Scientist: The target is a DUF4397 domain-containing protein from Clostridia, possibly just one domain of it: MFGNECCQQIVSILTDNGVVNFIISPNTYVVNEKRLRRGMNVAAFYDVNLPVPLIYPPQYQAVIITEKRPQENVMVDYFNNRLEAVNNSLKLNVGRGTDVVTPNGQRFTCNLRNRLLIVFYGATTRSIPPQTTPDKIIVMC

The starting binder is: GEVTNRILGIFPLPYEEDGYLVFNVALADDDDYEEFTVKVPLSDIDDGIYSATVEFNGRTYTVYQPYRRRR

Predicted structure:
């Protein structure tokens, strides 16, 4: 990190539970290098293991932020050797049409097991865990 | 953790001006939205956190900003 406040911004996001602030820094992965703007619908992700002060509005360091379409689901989690999320909330059935890339957009051809993944998906099965064939996976090497 | 929904605003990090810490806060509910530019004396710090009150929709909110002073 360069330590320059001009390289950081605060993005205020309206949620169902009020306003939440995210610090966007050079360490934040902004999917597709999308320039963030007022009115954009986003999914923002932070590390729950880092301590934060209990303040209002809540403020987190953004690890990942992506534009999110209304009908799109986005999940960031560690997927085990069975391609299941840590909390058993989703299982991946990777199809031939699934776009699997690294953050810079290059094709990723190694196995996906035991990795932190950003998963873009639509429908899931009604099973436990729900299963999906995602549209896109970004592997966070 | 995950937070999803609409961006209300994008602001610079808090900065120092004339003995104050200056920062922005956006607050919103169903039909109302308001942005505040808040100035707090740099001497008025509690455990690395600055605070001030704002009024939004007839309610008083205490808003907070962690800030590490630079030399």
């Amino acid at each position: 990190m360069f330590g320059n406040e001009c390289c950081q911004q605060i993005v205020s996001i309206l949620t169902d539970n009020g306003v939440v602030n995210f610090i966007i820094s050079p360490n934040t992965y902004v999917v597709n290098e999308k320039r963030l703007r007022r009115g954009m619908n986003v999914a923002a992700f932070y590390d729950v293991n880092l301590p934060v002060p209990l303040i209002y509005p809540p403020q987190y360091q953004a690890v990942i932020i992506t534009e999110k379409r209304p009908q799109e689901n986005v999940m960031v989690d560690y997927f085990n050797n069975r391609l299941e999320a840590v909390n058993n909330s989703l299982k991946l059935n990777v199809g031939r049409g699934t776009d699997v890339v690294t953050p810079n957009g290059q094709r990723f051809t190694c196995n996906l097991r035991n990795r932190l993944l950003i998963v873009f998906y639509g429908a899931t099965t009604r099973s436990i865990p729900p299963q999906t064939t995602p549209d896109k996976i970004i592997v966070m090497c | 953790g995950e937070v999803t929904n609409r961006i209300l605003g994008i602001f610079p990090l808090p900065y120092e001006e004339d003995g104050y810490l200056v920062f922005n806060v956006a607050l919103a509910d169903d039909d109302d939205y308001e942005e505040f530019t808040v100035k707090v004396p740099l001497s008025d710090i509690d455990d690395g956190i600055y605070s001030a009150t704002v009024e939004f929709n007839g309610r008083t909110y205490t808003v907070y900003q962690p800030y590490r002073r630079r030399r």

Colleague: Every structure and binding outcome here is predicted, and none is measured.

Scientist: After E2D, does the binder hold the target more or less avidly?

Colleague: More avidly, the predictions say, so E2D is carried forward. The binder's E2, on its first strand, packs against target F45, whereas the shorter D2 only grazes A44, F45 and Y46. The charge is the same and the contact lighter, so the gain has no evident explanation.

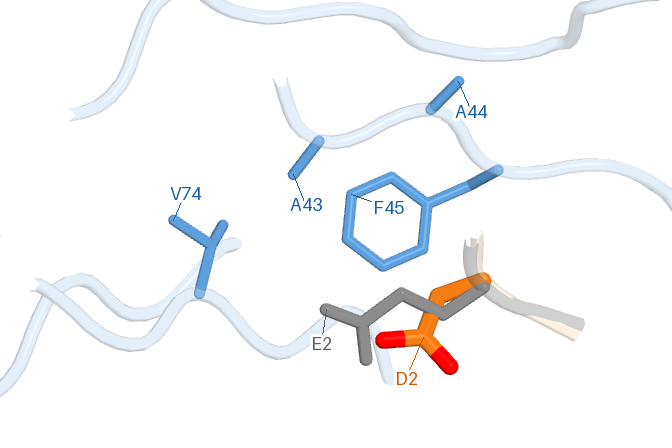
E2D near target A43, A44, F45 and V74, with the old side chain in gray, the new one in orange and target residues in blue. Dashes in these pictures mark polar contacts in a single prediction; the text counts only contacts that most of the models share.

Scientist: Does T62D give the target a stronger partner than the running best?

Colleague: No, a weaker one is predicted. Either residue, on the binder's sixth strand, only brushes target Y56. Aspartate suits strands less well than the branched threonine, so the cost may lie in the binder's own fold.

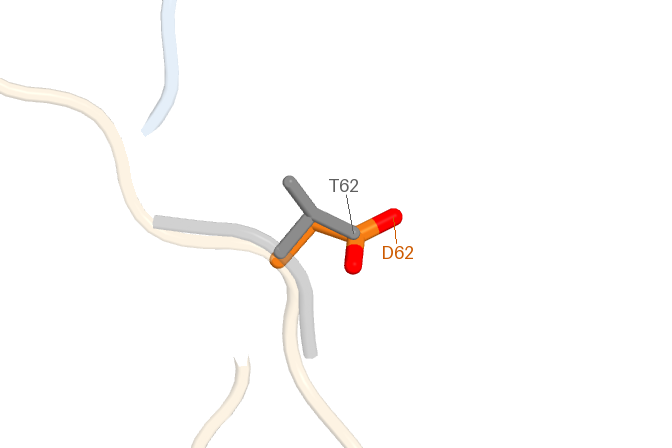
T62D, with no target residue close enough to be drawn.

Scientist: Is I10W expected to enhance or reduce affinity?

Colleague: It is expected to reduce it sharply. The binder's I10, on the first strand, nestles against target Q9, V11, L36 and R37. With tryptophan, no reliable binding pose emerges. Its double ring is probably too bulky for that site.

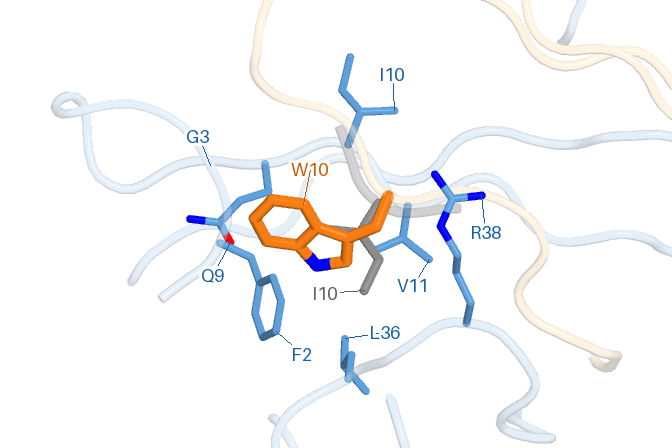
I10W with target Q9, V11, L36 and R38 among the surrounding residues.

Scientist: Is V3I+T62L likely to hurt the interaction?

Colleague: Yes, it is predicted to hurt. The binder's V3 skims target T15, and the larger I3 packs against target L14. Position 62 stays at the fringe of target Y56. The added packing brings no net benefit, and neither change can be blamed individually.

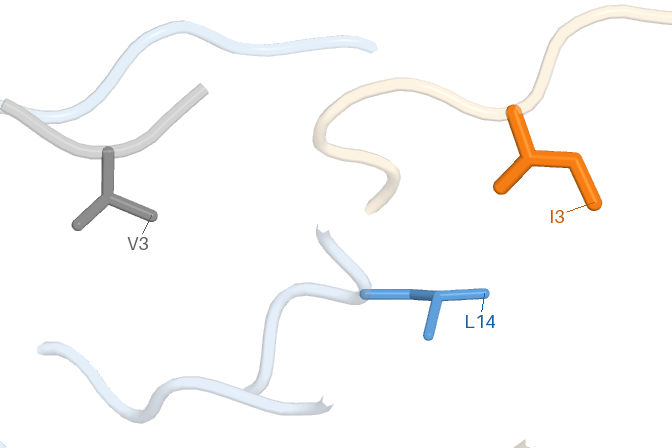
V3I beside target L14, with the old binder laid onto the new pose.

Scientist: Does L8Y+F11Y push affinity up or down?

Colleague: Far down, in the prediction. The binder's L8 packs against target S12, L14 and V19, and Y8 retains only L14 among those. Both positions keep their backbone hydrogen bonds, position 8 to target S12 and R38, and position 11 to target I10. Binder V3 gains target I13, but binder I10 loses target V11. A ring at position 8 may unsettle the strand, though F11Y could contribute too.

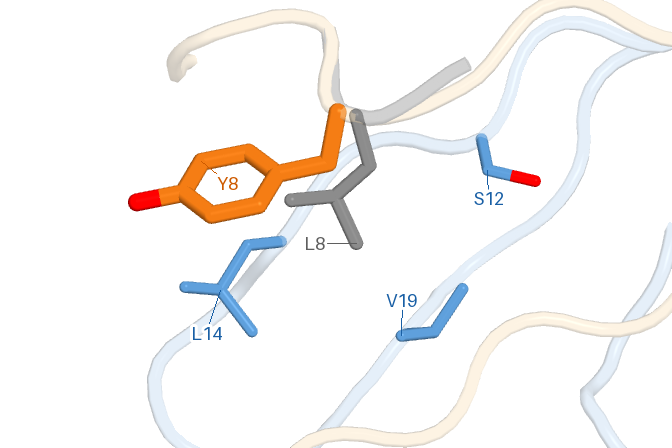
L8Y beside target S12, L14 and V19.

Scientist: With N5L, is binding more or less avid?

Colleague: Much less avid, as modelled. The binder's N5 pairs its backbone with target V42. Leucine keeps that bond and adds packing against target L14, T15 and D16, so the loss is not one of contacts. Perhaps a greasy side chain sits poorly beside the polar T15 and charged D16.

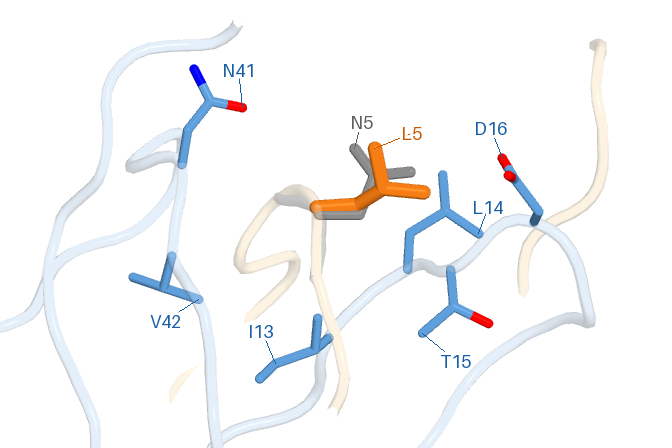
N5L among target L14, T15, D16 and V42.

Scientist: Does L27R make a stronger partner than the running best?

Colleague: No, a far weaker one is expected. The binder's L27, on its third strand, rests against target Y56, and the arginine variant has no dependable pose. A long, charged side chain may be hard to accommodate against that aromatic surface.

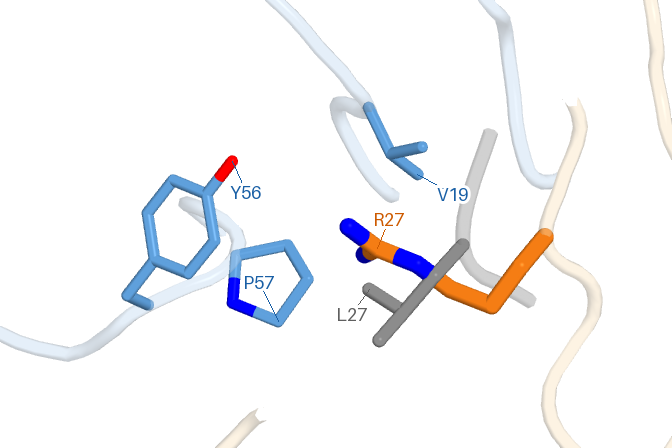
L27R near target V19, Y56 and P57.

Scientist: Should L13G+E35G be affinity-enhancing or affinity-reducing?

Colleague: Strongly reducing, by prediction. The binder's L13, in a loop, packs against target E5, Q8 and I10, while its E35, on the fourth strand, only just reaches target R38. With both glycines, the pose becomes uncertain. Losing the leucine's packing is a plausible cause, but glycine could also loosen the strand, and this variant cannot separate the two.

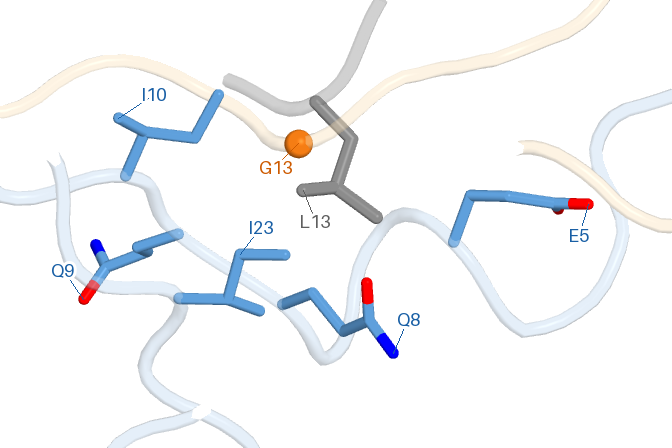
L13G near target E5, Q8 and I10.

Scientist: Would Q65R harm the interaction?

Colleague: Yes, the predicted harm is large. The binder's Q65, on the sixth strand, hydrogen-bonds to target Q59. Arginine loses that bond and merely brushes target I55, and binder P66 loses its packing on I55 too. Glutamine's amide can both donate and accept hydrogen bonds, which probably suits another glutamine better than a longer, charged donor does.

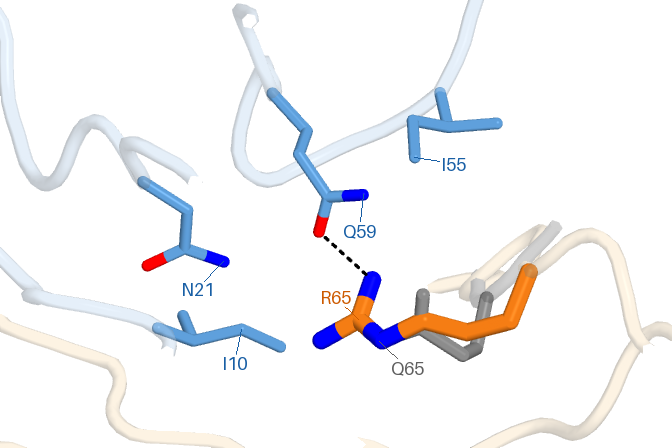
Q65R near target I55 and Q59.

Scientist: Which way does I10M+F11I move affinity?

Colleague: Steeply down, the modelling suggests. Binder I10 normally fits against target Q9, V11, L36 and R37, and binder F11 pairs its backbone with target I10. The variant yields no trustworthy pose. Flexible methionine may fill the site less neatly than isoleucine, but F11I could equally be responsible.

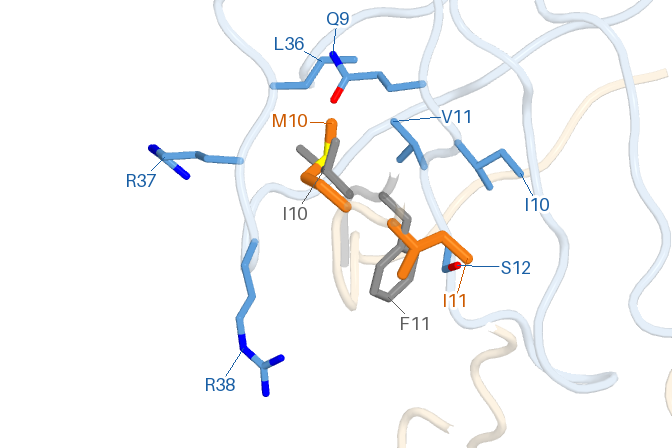
I10M+F11I with target Q9, I10, V11, L36 and R37.

Scientist: After L27M, does the binder hold on more or less avidly?

Colleague: Far less avidly, according to the prediction. Binder L27 packs against target Y56, which methionine hardly reaches. Since methionine is uncharged, charge cannot be the whole story at this position. It and arginine are both long and flexible, so shape may matter more.

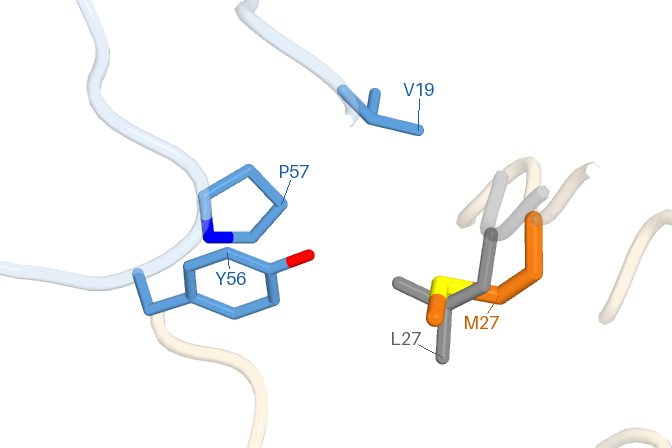
L27M near target V19, Y56 and P57.

Scientist: Does the target get a stronger partner with L8F?

Colleague: No, the computed partner is much weaker. Phenylalanine keeps the binder's packing against target S12, L14 and V19 and adds I13. However, the backbone hydrogen bond to target R38 disappears, and binder I10 again loses target V11. Both aromatic variants share that last loss, suggesting that a ring here disturbs the fit farther along the strand.

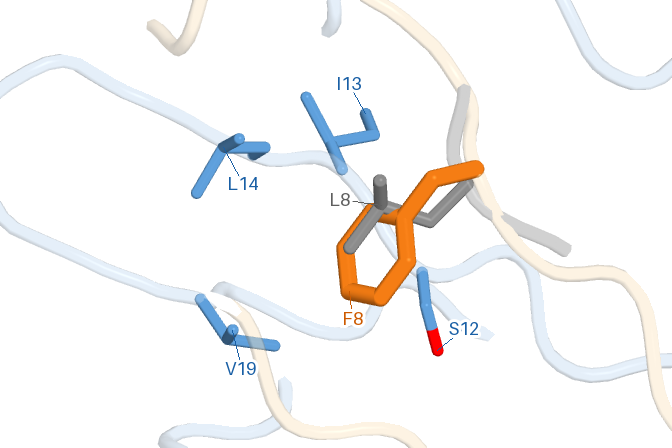
L8F beside target S12, I13, L14 and V19.

Scientist: Is P66L expected to enhance affinity or reduce it?

Colleague: It is expected to enhance it, and P66L joins E2D in the running best. The binder's P66, on the sixth strand, packs against target I55. Leucine reaches both I55 and P53, and binder V63 gains packing against target Y56. The longer nonpolar side chain probably covers this hydrophobic loop better, and removing proline may also relax the strand.

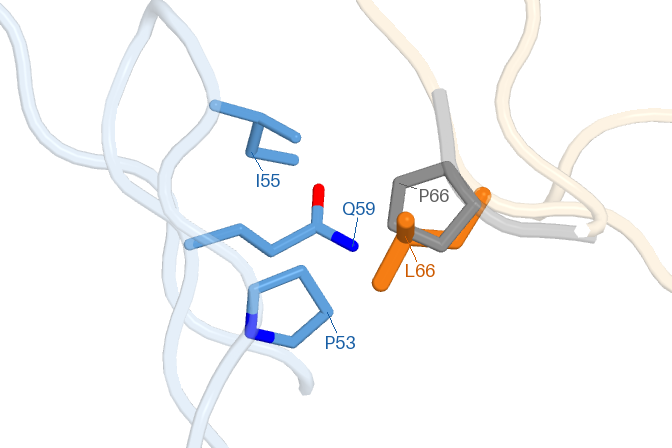
P66L near target P53, I55 and Q59.

Scientist: Is L13F likely to hurt binding?

Colleague: Yes, it is predicted to. Phenylalanine keeps leucine's contacts with target E5, Q8 and I10 and adds I23. Elsewhere, binder P14, I49 and V63 gain packing against target I10, P53 and P57, respectively, while binder V25 loses P57. The ring may shift how the binder sits, but the contacts don't clearly account for the decline.

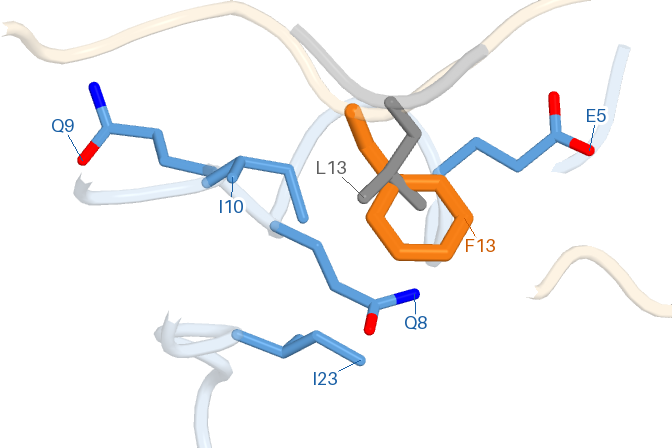
L13F among target E5, Q8, I10 and I23.

Scientist: Does R70M send affinity up or down?

Colleague: Neither direction, in the prediction, so the running best keeps R70. Both side chains, in the binder's tail, pack against target F2. Each has a long nonpolar stretch, which may be all that contact needs.

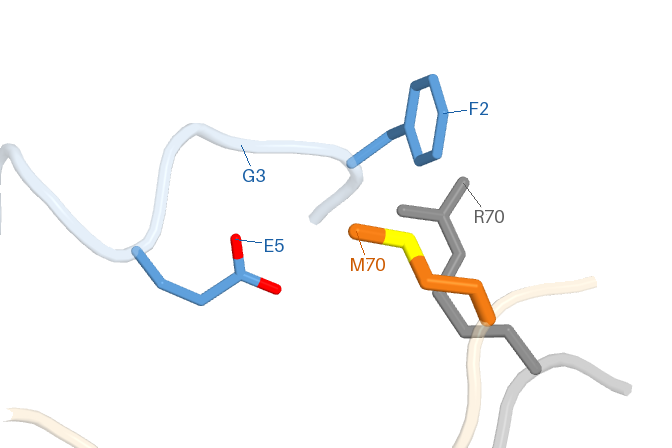
R70M near target F2, G3 and E5.

Scientist: With I10A, does the binder bind more or less avidly?

Colleague: Much less avidly, the predictions indicate. Alanine only grazes target Q9, I10 and V11, and loses isoleucine's reach to L36 and R37. Binder L13 trades target I10 for Q9, and binder V63 loses target Y56, though binder Y33 gains target R38. Taken with the tryptophan and methionine variants, this suggests a site that needs filling with just the right shape.

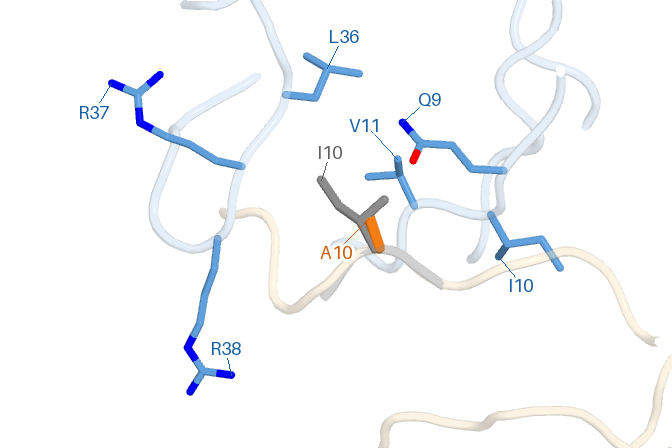
I10A with target Q9, V11, L36 and R37.

Scientist: Does L27I+Y64S give a stronger partner than the running best?

Colleague: Yes, a stronger one is predicted, and both changes are kept. The binder's I27 touches target V19, Y56 and P57 only lightly, where leucine packs against Y56. On the sixth strand, S64 gives up tyrosine's packing against Y56, but keeps the I55 contact and backbone pairing with Y56, and adds a side-chain hydrogen bond to Y56's backbone. Binder I49 gains target I55, while binder L8 loses target S12 and V19, and binder A28 loses target L14.

The new hydrogen bond may help, as may isoleucine's preference for strands, but neither change is tested alone. Weaker packing between position 27 and Y56 is evidently not always costly, so it may not explain the methionine result.

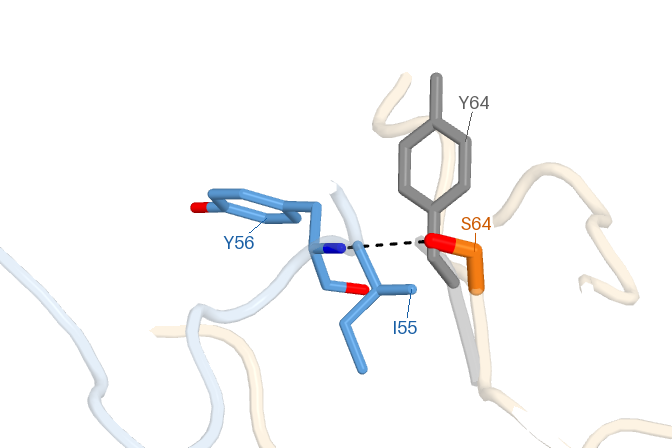
Y64S beside target I55 and Y56.

Scientist: Should D2N+S64G enhance or reduce affinity?

Colleague: The expected effect is a reduction, so neither change is kept. The binder's D2 has no consistent target contact by now, and N2 just skims target A44, F45, M75 and V76. Glycine keeps the backbone pairing with target Y56 but loses serine's extra hydrogen bond and its I55 packing, although binder I27 and Y61 now pack against Y56. That fits a useful role for serine, but losing the charge at position 2 could also matter.

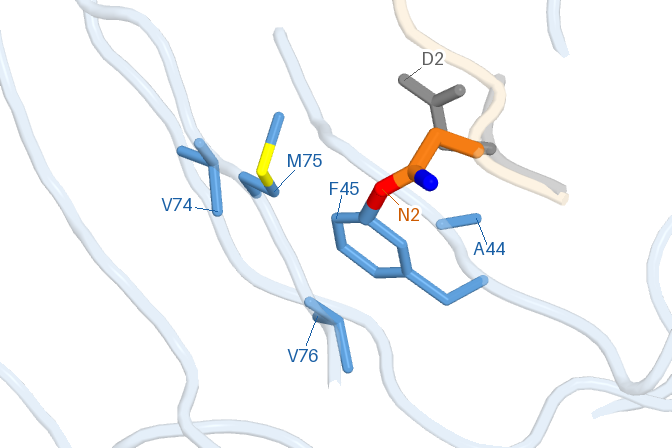
D2N near target A44, F45, M75 and V76.

Scientist: Which design is best overall?

Colleague: The one carrying E2D+L27I+Y64S+P66L, with a confidently modelled interface and predicted binding far better than the starting binder's: GDVTNRILGIFPLPYEEDGYLVFNVAIADDDDYEEFTVKVPLSDIDDGIYSATVEFNGRTYTVSQLYRRRR

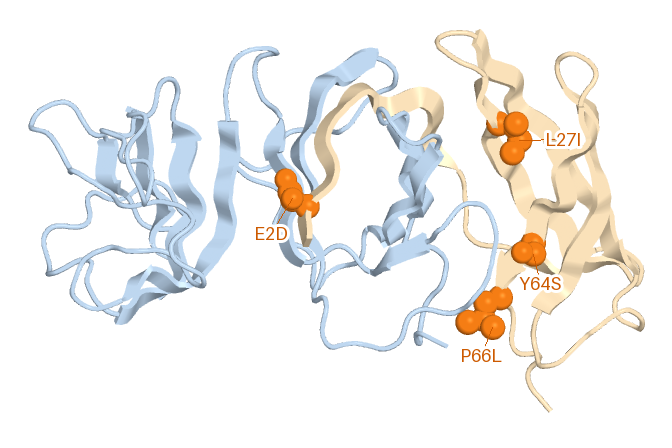
The final complex, with the target in pale blue, the binder in pale orange and the side chains that differ from the start as orange spheres.

Scientist: What does this target want from a binder?

Colleague: The predictions favor a first strand whose positions 5 to 11 form backbone hydrogen bonds with target I10, S12, L14, G39, M40 and V42. Binder I7 and I10 supply branched hydrophobic side chains against target V11, L36 and R37, though I7 is never varied. Asparagine is preferred to leucine at binder position 5, and leucine to the alternatives tried at 8 and 13.

A second patch grips the target's loop from P53 to P57. It favors nonpolar binder residues at V25, I49 and L66, serine at 64 together with isoleucine at 27, and glutamine at 65 to bond with target Q59. Binder E35 and R70 form salt bridges with target R38 and E5, although the arginine appears replaceable.

The predictions argue against aromatic rings at binder positions 8, 10 and 13, alanine at 10, aspartate at 62, and long, flexible side chains at 27 or arginine at 65. Extra contacts often accompany weaker predicted binding, so a side chain that fits seems to matter more than one that touches more of the target.